# Designing an antibody Fv against a heavy-metal-associated domain-containing protein

Target, a heavy-metal-associated domain-containing protein: MKKKFKLEDLDCANCAAKMEDAIKKIPGVNDASVSFMTQKMSIDAEDAKFDEIMKEVVAVCAKVEPDCKILF

Starting Fv, numbered sequentially along each chain: VH: QVQLQQPGAELVKPGASVKLSCKASGYTFTNYWMNWVKQRPGQGLEWIGNIFTYFGLTHYNEKFKNKATLTVDTSSSTAYMQLSSLTSDDSAVYYCANRLHKRIYWGQGTLVTVSA VL: DIVMTQAAPSVPVTPGESVSISCRSSKSLLSHNGKSRLYWFLQRPGQSPQLLIYRASNRDSGVPDRFSGSGSGTAFTLRISRVEAEDVGVYYCLQNLGLLYTFGAGTKLELK

Co-folded model of the target and the binder:
């Protein structure tokens, strides 16, 4: 399953790269992208576990950039 | 016009539990973390924990993990904190606070008084 | 655990003068964007805390320019120039590096 999300307050390209790298390490994530320029992310992950994976995505992104919000 | 509405006071007995509410308005409730903070009379601020309102994902200060339970009701845009096994040390003002658009908004606080 | 230390529990000041309030962290608060995750709040008597400074040096909207934050890493300062009576209260620093937050013990600003 592939879904896109708008982001709020993603303040630097390095932050985006760190978030993307952290998301790619989550078990069940097939691919991910985080764009500073467009303020969006894309997550491709296992359908059956997608909601649980998104919980971990929220947690890892908050560790990298607490001010950045994922808009569901 | 972001607002966090909390009841002014709660009087409770030792050993009981209390569930404190924080009703949010003026923003999209489900996209943000809600924080809870304790302040005993004449004392400083202590962070209790937070909750991501879309998933109910929680993080606790270790000091409070066996005292406080954070939940949300997204249909009413309300965050809750339950305090269990109340003692006089739990008598305090409890704030909810959120961070959005790089700003922090605070509720007015609920004064919890634990008294026999 | 990150420990936040405000060494001065109170600071007396004469109106019109300047004051500095210090905060130290046990661990660097630098994040990936090169900014320190350090916040300053004022709690006036009988009120909820009010955000003054975010990310060590950025004033929140509506905060007078006589308030300024400085410092990086582990040592931070809030400066208040031309102190006014309305500045009385307790000043707290907060760290939010990652998911766990901690406040300093607070520094009370008192008029002489």
């Amino acid at each position: 399953m592939k879904k896109k999300f708008k982001l709020e307050d993603l303040d630097c390209a390095n932050c985006a790269a760190k978030m993307e790298d952290a998301i790619k390490k989550i078990p069940g994530v097939n691919d991910a992208s985080v764009s500073f320029m467009t303020q969006k992310m894309s997550i491709d992950a296992e359908d059956a576990k997608f909601d649980e994976i998104m919980k971990e995505v929220v947690a890892v992104c908050a560790k990298v950039e607490p001010d950045c919000k994922i808009l569901f | 016009q972001v607002q966090l509405q909390q009841p002014g006071a709660e009087l409770v007995k030792p050993g009981a539990s209390v569930k404190l509410s924080c009703k949010a308005s003026g923003y999209t409730f489900t996209n943000y973390w809600m924080n809870w903070v304790k302040q005993r009379p004449g004392q400083g601020l202590e962070w209790i924990g937070n909750i991501f309102t879309y998933f109910g994902l929680t993080h606790y200060n270790e000091k409070f993990k066996n005292k406080a339970t954070l939940t949300v009701d997204t249909s009413s845009s309300t965050a809750y904190m339950q305090l269990s096994s109340l003692t006089s040390d739990d008598s305090a003002v409890y704030y909810c606070a959120n961070r959005l658009h790089k700003r922090i908004y605070w509720g007015q606080g609920t004064l919890v008084t634990v008294s026999a | 655990d990150i420990v936040m230390t405000q060494a001065a529990p109170s600071v007396p000041v004469t109106p019109g003068e300047s004051v500095s309030i210090s905060c130290r962290s046990s661990k660097s608060l630098l994040s990936h964007n090169g900014k320190s995750r350090l916040y300053w709040f004022l709690q006036r008597p009988g009120q909820s805390p009010q955000l003054l400074i975010y990310r060590a040096s950025n004033r929140d909207s509506g905060v007078p320019d006589r308030f300024s934050g400085s410092g990086s890493g582990t040592a931070f300062t809030l400066r208040i120039s031309r102190v006014e009576a309305e500045d009385v209260g307790v000043y707290y620093c907060l760290q939010n590096l990652g998911l766990l937050y901690t406040f300093g013990a607070g520094t009370k600003l008192e008029l002489k």

All structures and outcomes here are computed predictions, untested by experiment.

## CDR-H1, CDR-H2 and CDR-H3

Design 1 changes VH W to Y at position 33 and VH K to N at position 102. W33 packs against target V58 and A62, while K102 touches target D9 and forms a salt bridge with D11. What is the predicted binding outcome?

Result: A reduction, so the starting Fv remains the baseline. Y33 only grazes the target helix, and N102 loses the salt bridge. A smaller ring and a missing charge could each contribute.

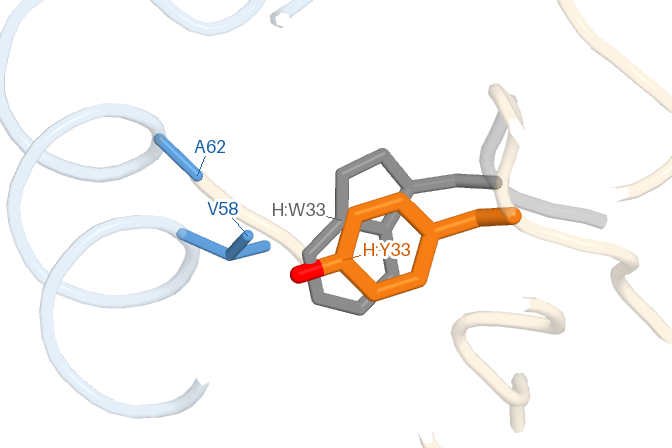
VH W to Y at position 33 beside target V58 and A62, with the old side chain gray, the new one orange and target residues blue. Dashes in these pictures mark polar contacts in a single prediction; the discussion ignores those that don't recur across predictions.

Design 2 changes VH F to M at position 52, where F52 rests on target V58 and F72. True or false: predicted binding weakens.

Result: False; it barely shifts, and the baseline stays. M52 reaches both residues, suggesting that a flexible hydrophobic chain can replace the ring.

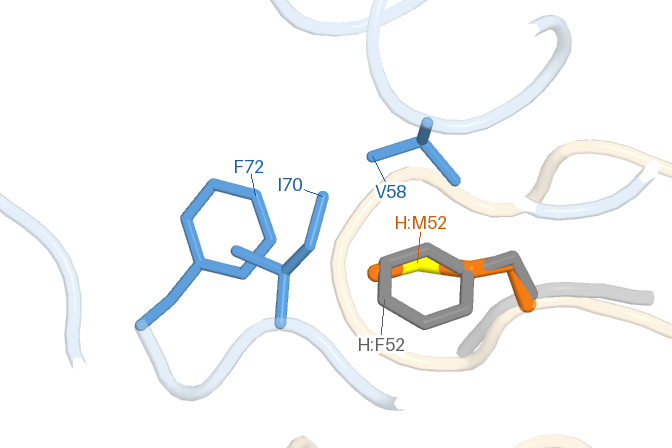
VH F to M at position 52, with target V58, I70 and F72.

## CDR-L1 and the heavy-chain contacts

Design 3 changes VL N to D at position 33 and VL R to K at position 37. N33 touches target C12; R37 forms salt bridges with target E65 and D67 and touches P66. Does predicted binding go down?

Result: No, it goes up, and this design becomes the baseline. K37 keeps both salt bridges, while D33 still touches C12 but puts negative charge near E65 and D67. VH R99 gains a backbone hydrogen bond to target K69, and VL Y39 loses its hydrogen bond to D67. These mixed changes do not clearly explain the gain, and neither mutation can be credited alone.

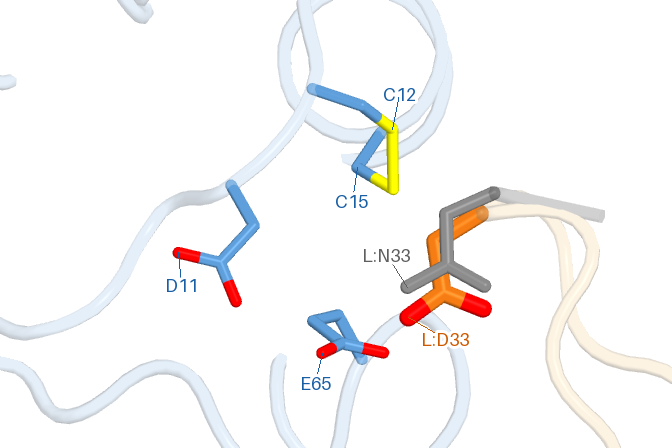
VL N to D at position 33, with target D11, C12, C15 and E65.

Design 4 changes VH Y to K at position 32 and VH Y to F at position 54. Y32 hydrogen-bonds to target E8 and packs against K69; Y54 lies on target F72. Does the pair undermine the baseline's predicted binding?

Result: Yes, it undermines it. F54 keeps its contact, but K32 loses the bond to E8 and brings a positive side chain against K69. Neighbouring VH N31 also lets go of target L71 and F72, bonding to I70 instead. Disruption of this edge may explain the decline.

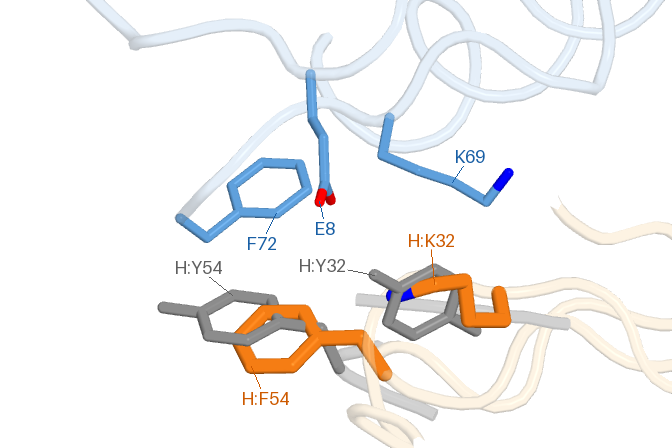
VH Y to K at position 32 and Y to F at position 54, with target E8, K69 and F72.

Design 5 changes VH L to A at position 57 and VL D to E at position 33. L57 packs against target K55, and D33 touches target C12 near E65 and D67. What happens to predicted binding?

Result: A large reduction. A57 makes no lasting contact, and the longer E33 comes near target D11 as well. Lost packing and added repulsion are both plausible causes.

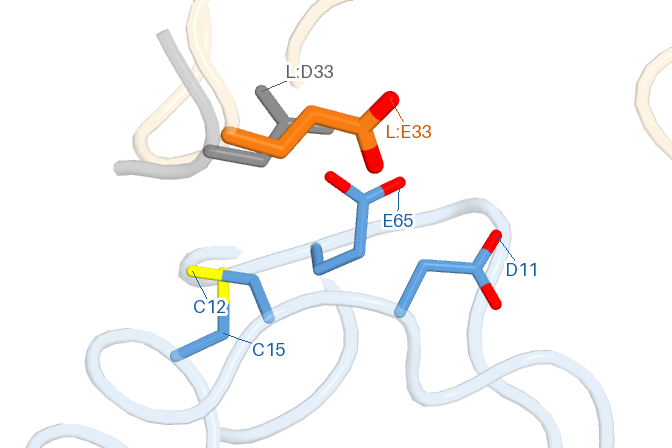
VL D to E at position 33, with target D11, C12, C15 and E65.

## The target helix and neighbouring loops

Design 6 changes VH F to S at position 52 and VL L to A at position 99. F52 covers target V58 and F72, and L99 covers target A62 and K63. True or false: the Fv is predicted to bind more weakly.

Result: True, much more weakly. S52 and A99 merely brush V58 and A62, respectively. Shrinking both side chains probably leaves the helix poorly covered, although VH L57 picks up contacts there.

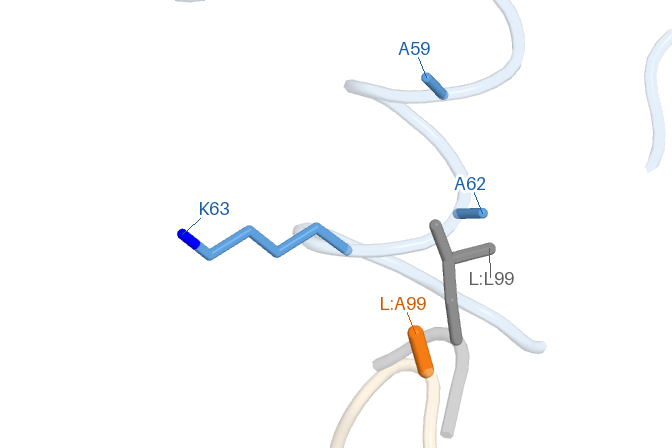
VL L to A at position 99, with target A59, A62 and K63.

Design 7 changes VH F to Q at position 55 and VH R to N at position 99. F55 nestles against target M54, K55, V58 and F72. R99 touches target P66, forms a salt bridge with D67 and has the backbone hydrogen bond to K69. Does predicted binding fall?

Result: Yes, steeply, and the complex cannot be modelled reliably. Removing either the hydrophobic ring or the positive charge could be responsible.

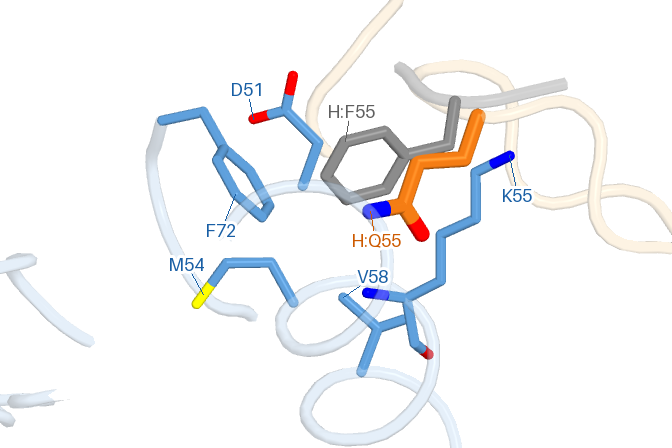
VH F to Q at position 55, with target D51, M54, K55, V58 and F72.

Design 8 changes VL S to I at position 31, where S31 lightly touches target V64 and E65. Does this erode the baseline's predicted binding?

Result: Yes, severely. I31 packs against E65, but adjacent VL H32 loses target V64. A branched, nonpolar side chain may crowd this polar spot and displace the loop.

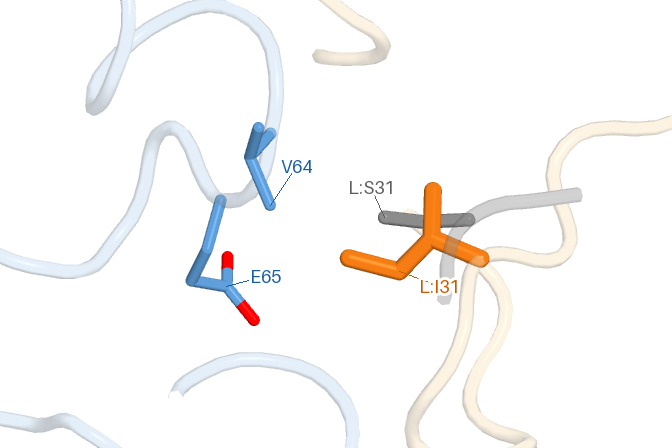
VL S to I at position 31, with target V64 and E65.

Design 9 changes VH F to Y at position 52, replacing the ring that meets target V58 and F72. What is the expected effect on binding?

Result: No meaningful shift, so the baseline stays. Y52 keeps both contacts. As with methionine, adequate hydrophobic bulk seems to matter more than exact identity.

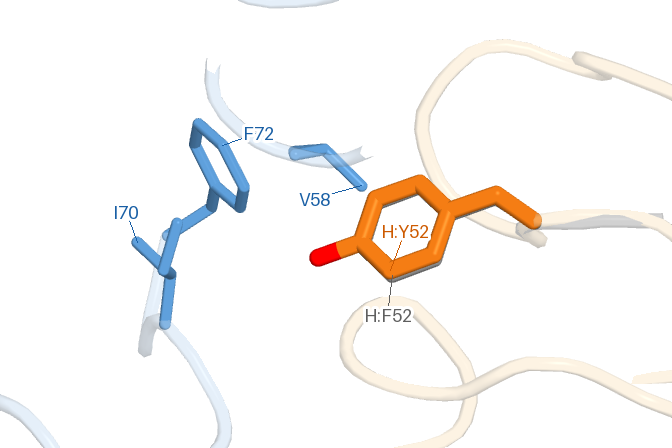
VH F to Y at position 52, with target V58, I70 and F72.

Design 10 changes VH F to W at position 55, where F55 meets target M54, K55, V58 and F72. True or false: modelled binding becomes weaker.

Result: True, it weakens. W55 touches the same residues, so the contacts alone offer no explanation. The larger ring may fit less comfortably.

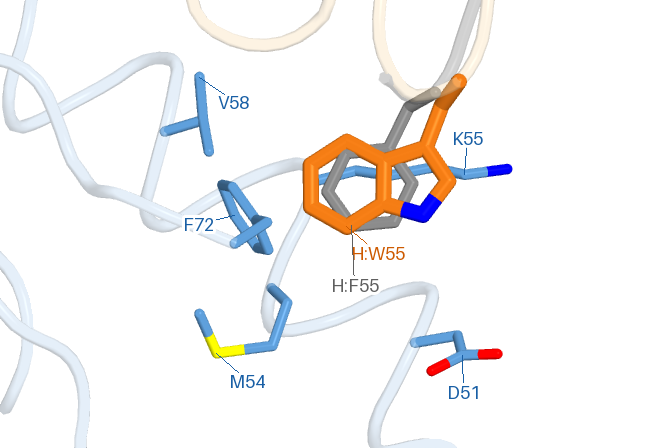
VH F to W at position 55, with target D51, M54, K55, V58 and F72.

Design 11 changes VL D to L at position 33 and VL L to F at position 99. D33 touches target C12 near the acidic loop, and L99 packs against target A62 and K63. Does predicted binding decline?

Result: Yes, sharply. L33 removes the like-charge pairing and adds target C15, F99 keeps the old contacts, and VH R99 loses its bond to target K69. The size of the drop has no clear explanation, though either substitute might fit poorly.

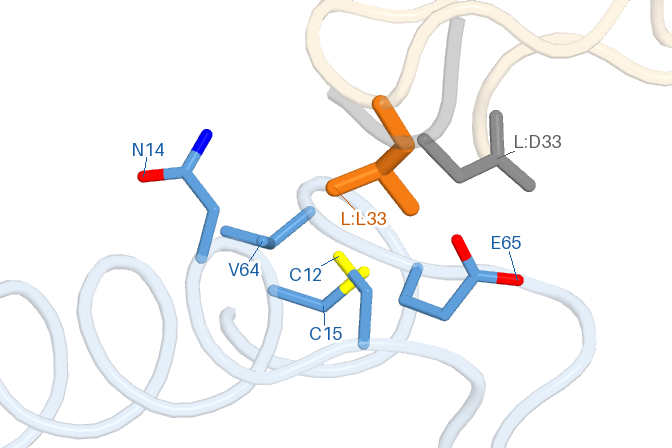
VL D to L at position 33, with target C12, N14, C15, V64 and E65.

Design 12 changes VH F to R at position 55 and VL Y to W at position 39. F55 occupies the patch around target M54 and F72, while Y39 only skims target D67. Does the pair compromise the baseline's predicted binding?

Result: Yes, greatly, and no dependable binding arrangement emerges. Arginine would put charge on a largely hydrophobic patch beside target K55, but the bulkier W39 may also contribute.

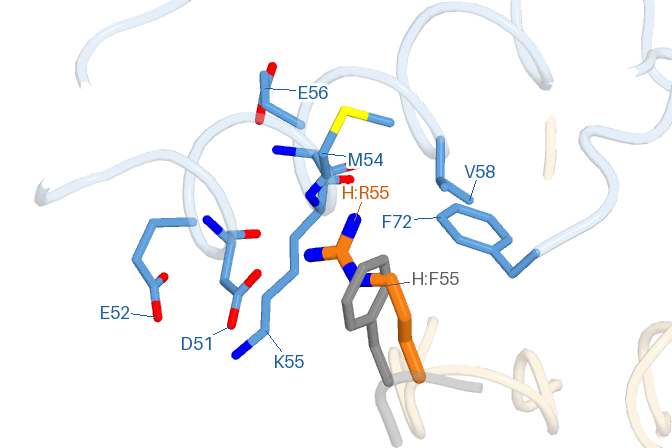
VH F to R at position 55, laid onto the baseline's pose, with target D51, E52, M54, K55, E56, V58 and F72.

## Around target F72 and P66

Design 13 changes VH Y to I at position 54 and VL L to F at position 97. Y54 lies on target F72, and L97 grazes target A62, K63 and P66. What is the predicted binding outcome?

Result: A large reduction. I54 still touches F72, while F97 has no consistent target contact. Losing ring-to-ring packing or crowding the antibody's own loops might be the cause.

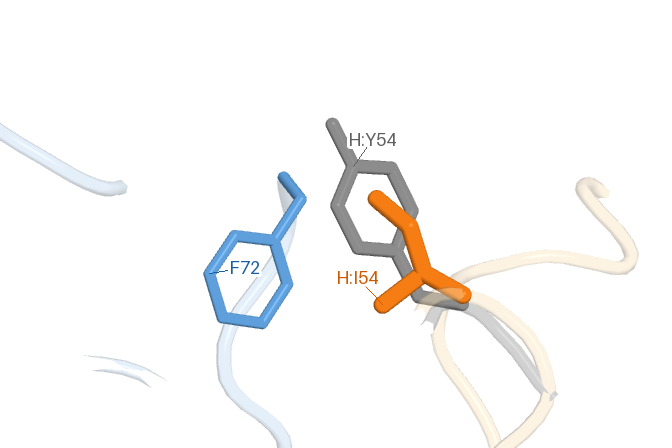
VH Y to I at position 54, with target F72.

Design 14 changes only VH Y to F at position 54, the residue resting on target F72. True or false: predicted affinity drops.

Result: False; it barely moves, and the baseline is kept. F54 preserves the contact, so the hydroxyl appears dispensable. This points to the mutation at VH position 32 as the likelier problem in design 4.

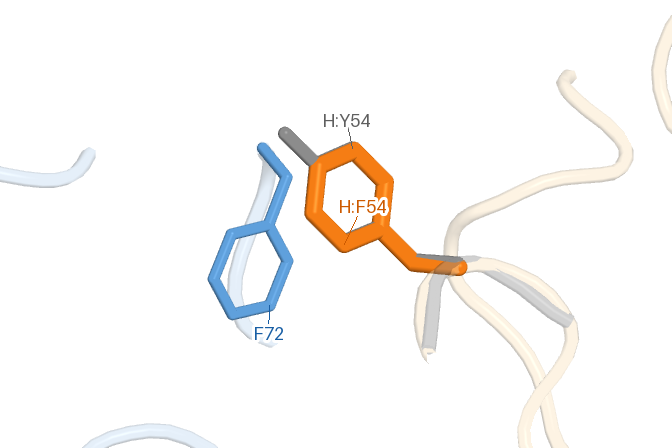
VH Y to F at position 54, with target F72.

Design 15 changes VH F to A at position 55, removing the ring that touches target M54, K55, V58 and F72. Does predicted binding go down?

Result: Yes, a long way, and the Fv can no longer be placed with confidence. Since this mutation acts alone, it suggests that F55 anchors the interface.

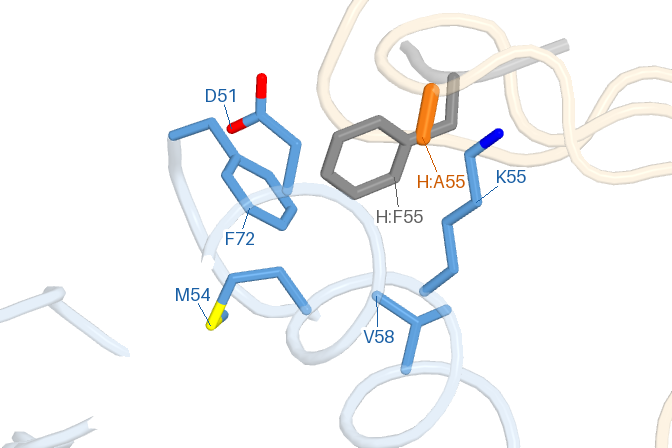
VH F to A at position 55, with target D51, M54, K55, V58 and F72.

Design 16 changes VL K to Y at position 37, where K37 forms salt bridges with target E65 and D67. Does this undermine the baseline's predicted binding?

Result: No, it builds on it, and this design becomes the baseline. Y37 gives up both bridges and packs against target P66. VH R99 now hydrogen-bonds to the P66 backbone instead of K69, VL D33 is no longer close to D67, and VH F55 trades target V58 for D51. Aromatic rings pack well on proline, which may outweigh salt bridges that must compete with water.

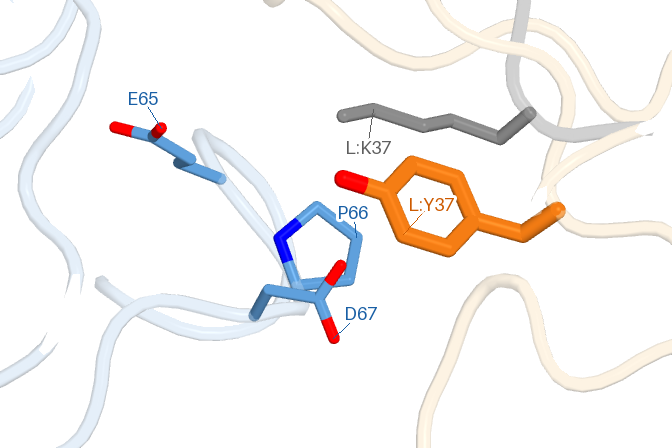
VL K to Y at position 37, with target E65, P66 and D67.

Design 17 changes VH F to I at position 55 and VL L to P at position 97. F55 now contacts target D51, M54, K55 and F72, while L97 brushes target A62 and P66. What happens to predicted binding?

Result: A large reduction, with no trustworthy model of the complex. Isoleucine may fill the site poorly, and proline may distort CDR-L3; their effects cannot be separated.

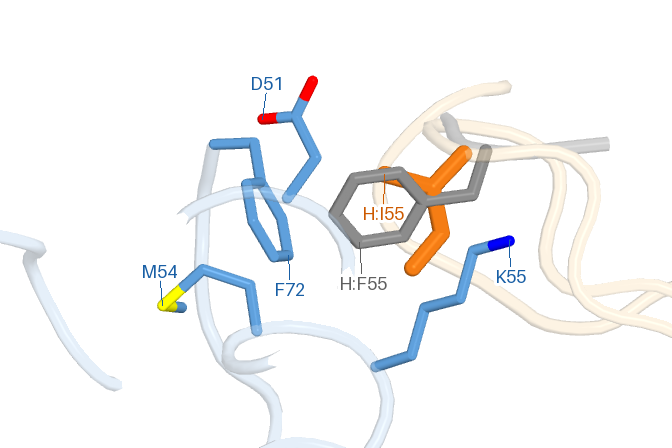
VH F to I at position 55, with target D51, M54, K55 and F72.

## The whole interface

Design 16 is the best overall and is predicted to bind far better than the start, with a confidently modelled interface. It carries VL N to D at position 33 and VL R to Y at position 37, the latter by way of K.

Its sequence: VH: QVQLQQPGAELVKPGASVKLSCKASGYTFTNYWMNWVKQRPGQGLEWIGNIFTYFGLTHYNEKFKNKATLTVDTSSSTAYMQLSSLTSDDSAVYYCANRLHKRIYWGQGTLVTVSA VL: DIVMTQAAPSVPVTPGESVSISCRSSKSLLSHDGKSYLYWFLQRPGQSPQLLIYRASNRDSGVPDRFSGSGSGTAFTLRISRVEAEDVGVYYCLQNLGLLYTFGAGTKLELK

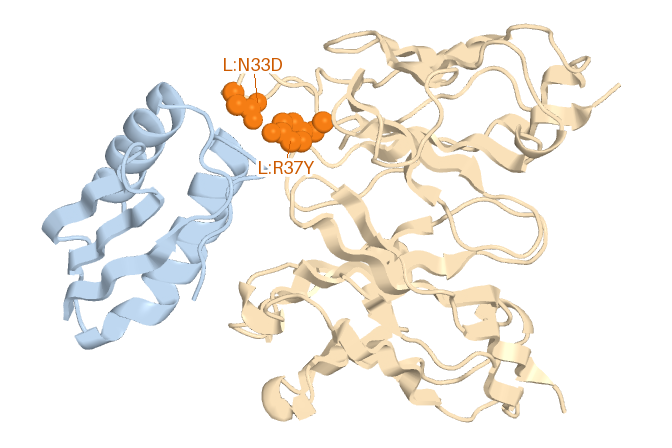
The final complex, with the target pale blue, the binder pale orange and side chains that differ from the start as orange spheres.

The predictions favor hydrophobic coverage of target M54, V58 and F72. Phenylalanine is preferred at VH position 55, where both tryptophan and alanine fare worse. VH position 52 accepts F, M or Y, and position 54 accepts Y or F.

Along the target's loops, they favor tyrosine at VL position 37 against P66 and the small, polar VL S31, which hydrogen-bonds to the V64 backbone in the final model. VH Y32 bonding to target E8, VH R99 pairing with D67 and VH K102 pairing with D11 also look worth keeping, as does VL D33, although all were changed only alongside other mutations.

The predictions argue against shrinking the side chains that cover the helix, placing a bulky hydrophobic residue at VL position 31, or assuming that a salt bridge always beats a well-placed ring.